# Reading a minibinder's interface with a DUF6393 family protein

The target is a DUF6393 family protein from Gammaproteobacteria.

Target sequence: MRYLVVALIVMGSGFQHVLATDLSAMLDEVHSSRKPVGFEQVDVSDVVARYFPLNTRKAVIVQAFTLSETSKIIEDTPDTLVVRDKRGQAILEPDASSVVMIFTFNKNSTLGQVHAVRLKSQ

Starting binder sequence: LDHLPPDTRSRVKRIIIEIVLSIAKLGDEIYKYLRKQGASPKTLRRVRRANKILFRINQAILDQL

This is the structural model for those sequences.
Amino acid sequence: MRYLVVALIVMGSGFQHVLATDLSAMLDEVHSSRKPVGFEQVDVSDVVARYFPLNTRKAVIVQAFTLSETSKIIEDTPDTLVVRDKRGQAILEPDASSVVMIFTFNKNSTLGQVHAVRLKSQ
Amino acid sequence: LDHLPPDTRSRVKRIIIEIVLSIAKLGDEIYKYLRKQGASPKTLRRVRRANKILFRINQAILDQL
């Protein structure tokens, strides 16, 4: 009985729970992206696109980042969502890391393009 | 920036984001070019140091958006 109830709850809310869990995993992965010594940025668009496939609805993406305590929505327009996730303070920590994610939407508010860049001092 | 009309505020934010990303890319391209041309280790360290300062400036700019 207990496992049946858990299974139904997961199925009923599973899309939102899986997406929220996936966001934490995605953020861990993008902040771990390796770059050559001396380079400031690395393109992580492929990582973000794995977690938010094309045609994902904008509302789903906005809701996911609204739940994130480390993410800030910088711009939210009908055709664009820009989100920044920050780890550490750039002035205080040499390992500070920031990811800027630019989501571009089709007219029907589905995801058309992702461009994401990790910015790190080392 | 908050005193601007919403449409103008959005355009300014987008311009600032594009400038930050472009400057970061330019810094990396300069480093890559100089390494390819055989620049000395001292020169490459100076460019890396400049890129670190630029990173701090760019993060501070993004923090204000």
């Amino acid at each position: 009985m207990r496992y049946l109830v858990v299974a139904l709850i997961v199925m009923g809310s599973g899309f939102q729970h899986v997406l929220a869990t996936d966001l934490s995993a995605m953020l861990d992965e993008v902040h771990s992206s390796r770059k050559p010594v001396g380079f400031e940025q690395v393109d992580v668009s492929d990582v973000v696109a794995r977690y938010f496939p094309l045609n994902t609805r904008k509302a789903v993406i906005v809701q996911a980042f609204t739940l994130s305590e480390t993410s800030k929505i910088i711009e939210d327009t009908p055709d664009t969502l820009v989100v920044r996730d920050k780890r550490g303070q750039a002035i205080l920590e040499p390992d500070a890391s920031s990811v800027v994610m630019i989501f571009t939407f089709n007219k029907n508010s589905t995801l058309g393009q992702v461009h994401a860049v990790r910015l790190k001092s080392q | 920036l908050d005193h601007l009309p919403p449409d103008t505020r959005s355009r300014v934010k987008r311009i600032i984001i594009e400038i930050v990303l472009s400057i970061a890319k330019l810094g990396d391209e300069i480093y890559k070019y100089l390494r390819k041309q055989g620049a000395s280790p001292k020169t490459l360290r100076r460019v890396r140091r400049a890129n670190k300062i630029l990173f701090r400036i760019n993060q501070a700019i993004l923090d204000q958006l």

Every structure and binding change described here is a computer prediction, not a lab measurement.

## Polar positions on the two helices

The first trial makes the substitution D7E in the binder's first helix, and the predicted grip on the target is no tighter or looser than before. Neither acid makes a lasting contact with the target, so the extra length seems to reach nothing. The starting design remains the reference, the best variant so far and the one each trial builds on.

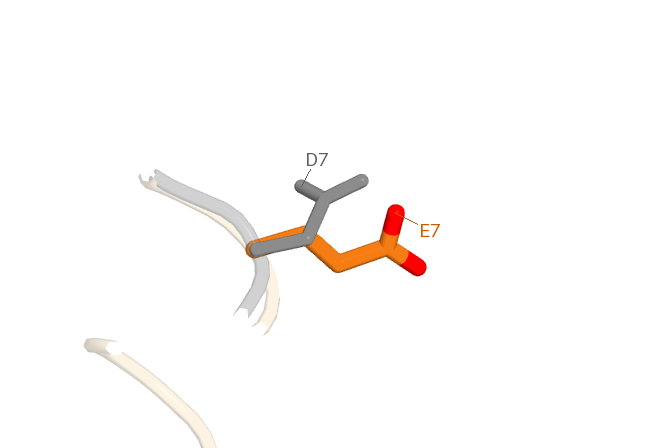
D7E, with the old side chain gray and the new one orange; target residues, blue in other close-ups, are too distant to draw. In every panel, a dashed line is a polar contact in that particular model; the discussion ignores those that don't recur across predictions.

N58D, in the second helix, makes no real difference to predicted complex formation. The asparagine only grazes the target's E40, and the aspartate has no consistent partner, so little appears to be at stake. N58 stays.

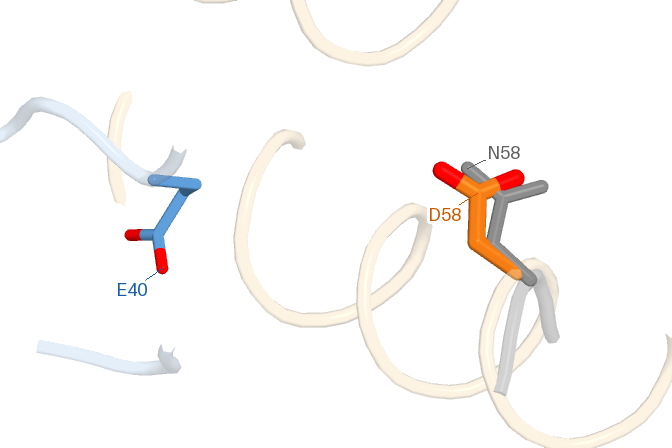
N58D beside the target's E40.

If the binder takes on R14I, its engagement with the target will likely be preserved. The arginine just brushes the target's T80, while isoleucine rests against both T80 and E75. This closer contact with the target's strands brings no clear benefit, and the reference is unchanged.

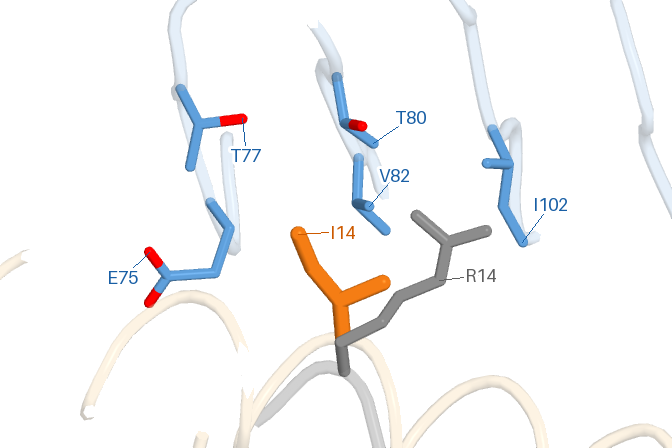
R14I with target residues E75, T77, T80, V82 and I102.

The binder carrying R14K matches the reference in predicted binding. Lysine keeps the positive charge and forms a hydrogen bond to the target's T80. With two basic side chains and a hydrophobic one faring alike, the position looks permissive. R14 is retained.

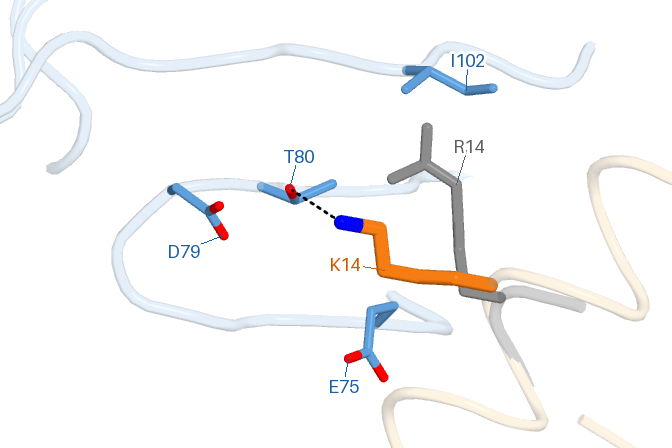
R14K with target residues E75, D79, T80 and I102.

## The target's strands and tail

The short version for L62W: likely worse binding. Near the end of the second helix, L62 lies against the target's R84, whose long hydrocarbon stem can suit a leucine. Tryptophan may be too bulky there, but the variant cannot be placed reliably on the target, so its contacts are unknown. It is set aside.

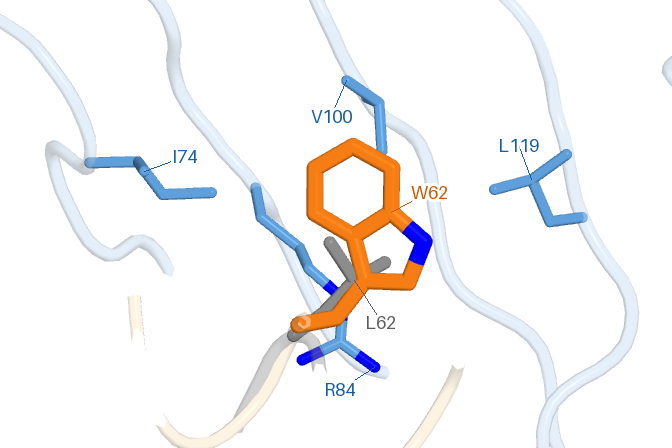
L62W with target residues I74, R84, V100 and L119.

Should K52Y be adopted, the target is expected to be held about equally tightly. On the second helix, lysine touches the target's last residue, Q122, whereas tyrosine leans on neighboring S121. Elsewhere, the binder's R14 gains a salt bridge to the target's E75. These shifts bring no net advantage, so K52 stays.

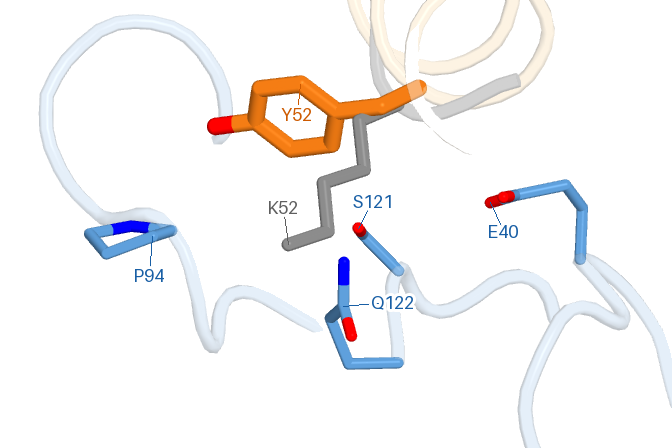
K52Y with target residues E40, P94, S121 and Q122.

The L62S variant's predicted grip is far looser than the reference's. Small, polar serine offers little of the surface that leucine lays against the target's R84, though again there is no trustworthy bound structure to inspect. Since both a larger and a smaller residue lose ground, the site seems to prefer a medium-sized hydrophobic side chain. L62 is kept.

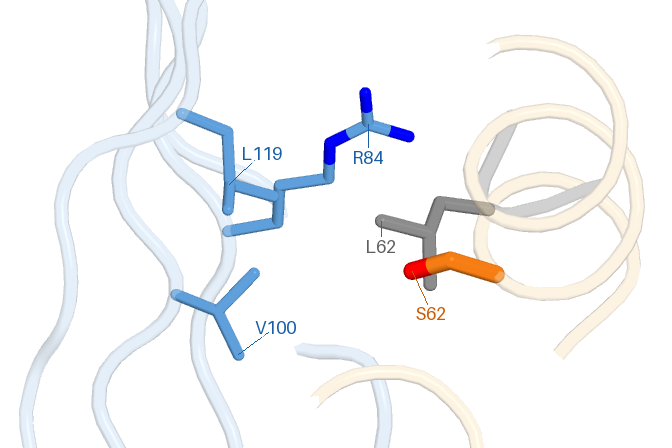
L62S with target residues R84, V100 and L119.

F55Y leaves predicted complex formation about where it was. From the second helix, F55 nestles among the target's E40, A90, A96, L119, K120 and S121. Tyrosine gives up the alanines but adds a hydrogen bond to the backbone of L119, perhaps an even trade. The reference keeps F55.

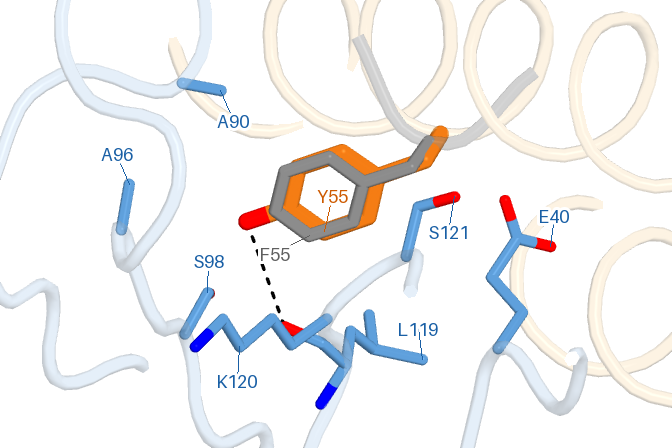
F55Y among target residues including E40, A90, A96 and L119 to S121.

With I17Y in the first helix, engagement will likely be preserved. Isoleucine covers the target's hydrophobic I74 and V82. Tyrosine keeps V82, exchanges I74 for I102 and hydrogen bonds to E75, which also gains a salt bridge with the binder's R14. This patch of strands apparently accepts either shape, and I17 stays.

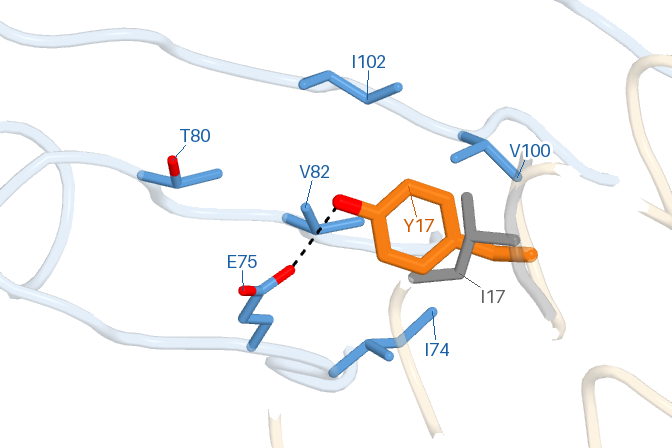
I17Y with target residues including I74, E75, V82 and I102.

Carrying Q59K on its second helix, the binder underperforms the reference in predicted binding. Glutamine hydrogen bonds to the target's R84 and S98 and touches A90. The lysine variant has no dependable placement, but chemistry suggests a reason for the loss: its side chain cannot accept a hydrogen bond, and it would bring positive charge close to R84. Q59 remains.

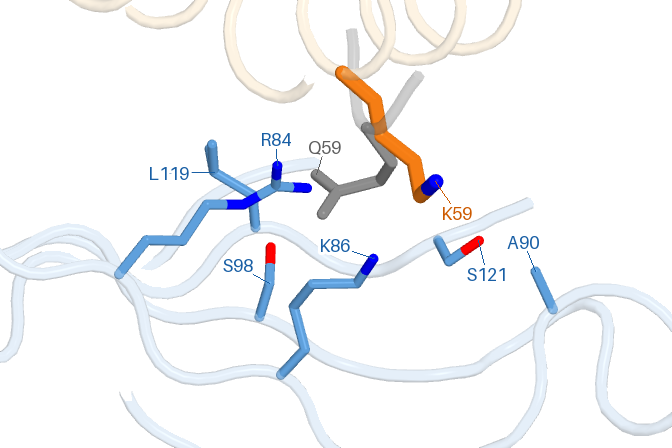
Q59K with target residues including R84, K86, A90 and S98.

## The target's loops around F39 and A90

For K32F, the verdict is likely much better binding. Late in the first helix, lysine touches only the target's F39, while phenylalanine covers both G38 and F39. A flat ring plausibly suits this loop, where glycine leaves the backbone accessible beside an aromatic side chain. Elsewhere, the binder's A24 and K25 meet the target's Q41 and the binder's R56 meets the target's A90, although binder R48 stops resting against G38. This variant becomes the reference.

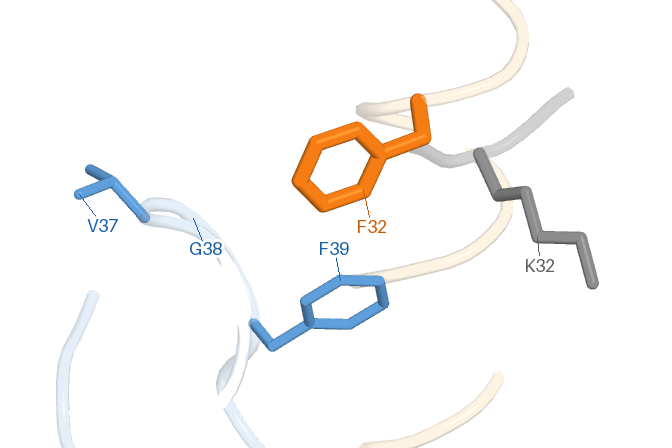
K32F with target residues V37, G38 and F39.

Should R56I be added, the target is predicted to be held more tightly. Arginine reaches from the second helix to the target's A90, and isoleucine keeps that contact while adding I91. Both loop residues are nonpolar, which probably favors a branched hydrocarbon over a charged side chain. The reference now carries K32F and R56I.

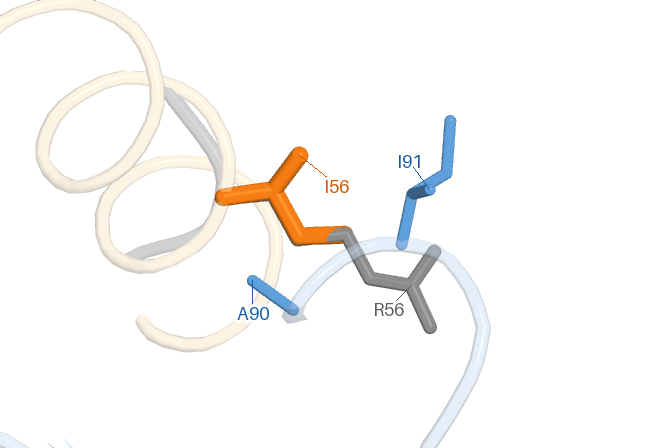
R56I with target residues A90 and I91.

The F55N variant's modelled grip is far looser than before. Asparagine makes a hydrogen bond to the backbone of the target's K120, but forfeits the ring's broad contact with E40, A90, A96 and L119 to S121. Tyrosine also makes a backbone hydrogen bond here and is tolerated, so the missing ring is the probable cause. F55 stays.

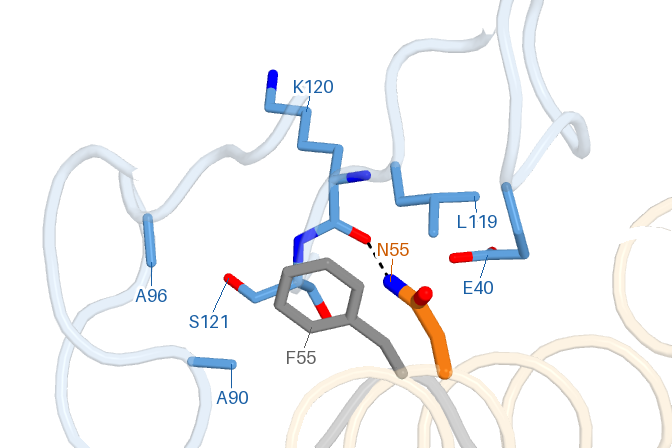
F55N with target residues E40, A90, A96 and L119 to S121.

## The first helix and the target's G38 to Q41

A24V brings a loss in predicted complex formation. Alanine sits against the target's Q41, and valine touches E40 and L119 as well. Next door, the binder's K25 trades its packing against Q41 for a backbone hydrogen bond. More contact need not mean a better fit: valine may crowd this spot, and it is less at home in a helix than alanine. A24 is kept.

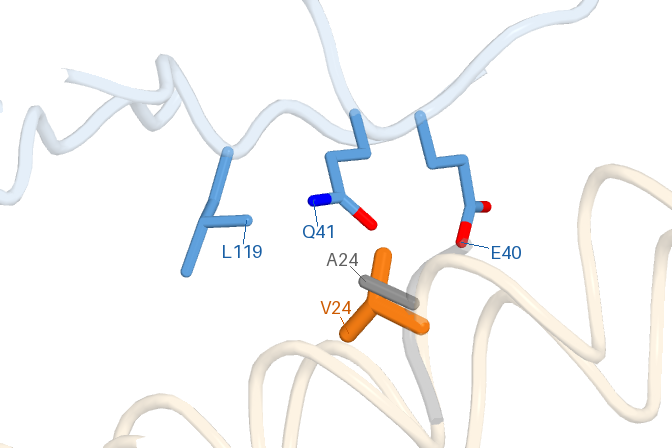
A24V with target residues E40, Q41 and L119.

If the binder takes on I23S, its engagement will likely be enhanced. Neither isoleucine nor serine touches the target consistently, so direct contacts do not explain the gain. The helix may settle differently, since binder residues I17 and L21 pick up the target's V82 and V100, respectively, and binder D28 adds a hydrogen bond to the target's Q41, while binder R14 leaves the target's I102. I23S joins the reference.

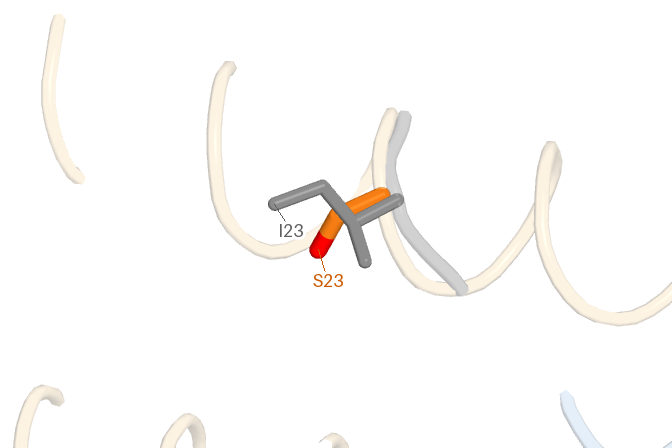
I23S, with no target residue near enough to draw.

The binder with F32L falls short of the reference in predicted binding. Leucine still touches the target's F39 but misses G38, which the binder's Y31 now contacts. The binder's R48 also loses its hydrogen bond to the G38 backbone. As lysine and leucine both trail phenylalanine, the ring's shape seems to matter beyond hydrophobicity alone. F32 stays.

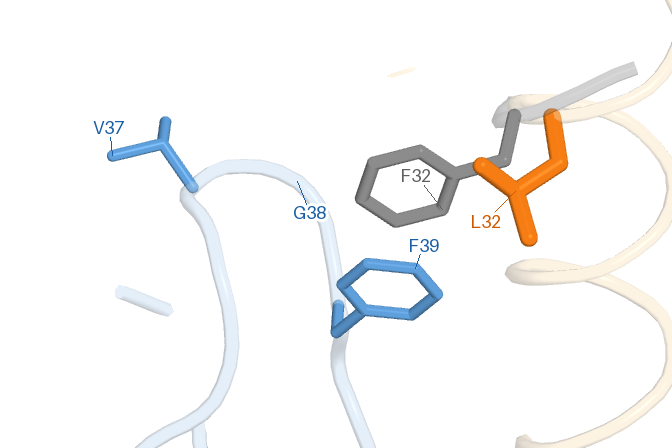
F32L with target residues V37, G38 and F39.

In brief, D28Q likely means worse binding. Aspartate lies along the target's F39, E40 and Q41, hydrogen bonding to the backbone of the last two, with a further bond to Q41. Glutamine removes the like-charge pairing with E40 and keeps the backbone bonds, but it loses that further bond and packs against F39 alone. The binder's R48 also loses its salt bridge to E40. Those losses may outweigh any relief from repulsion, and D28 is retained.

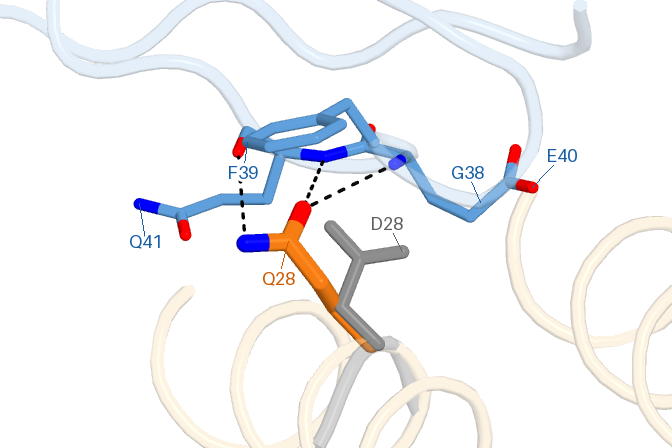
D28Q with target residues G38, F39, E40 and Q41.

## The interface as a whole

The top-ranked variant in the series carries I23S, K32F and R56I. Its modelled interface is confident, and its predicted binding is far better than the starting design's.

Final binder sequence: LDHLPPDTRSRVKRIIIEIVLSSAKLGDEIYFYLRKQGASPKTLRRVRRANKILFIINQAILDQL

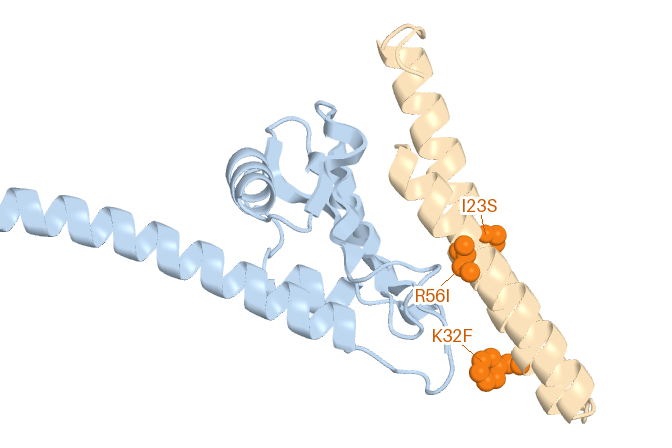
The final complex, with the target pale blue, the binder pale orange and the binder's substituted side chains S23, F32 and I56 as orange spheres.

The predictions favor a binder that covers the target's loops with well-matched nonpolar side chains. That means phenylalanine at binder position 32 over the target's G38 and F39, an aromatic ring at 55 against the target's L119 to S121, and isoleucine at 56 against the target's A90 and I91. On the strands, they favor leucine at 62 beside the target's R84 and a small alanine at 24 beside the target's Q41.

The preferred polar contacts come from glutamine at binder position 59, bonded to the target's R84 and S98, and aspartate at 28, bonded to the target's E40 and Q41 despite the nearby negative charge. Serine is favored over isoleucine at 23, apparently indirectly. In the final model, the binder's L21 also covers the target's V100, V117 and L119, binder R48 pairs with the target's E40, and binder D63 pairs with the target's R84 and K86, though no trial varies these positions.

Binder positions 7, 14, 17, 52 and 58 tolerate the substitutions tried. The predictions argue against removing the ring at 32 or 55, making 62 much larger or small and polar, placing lysine at 59, enlarging 24 to valine, or exchanging the aspartate at 28 for glutamine.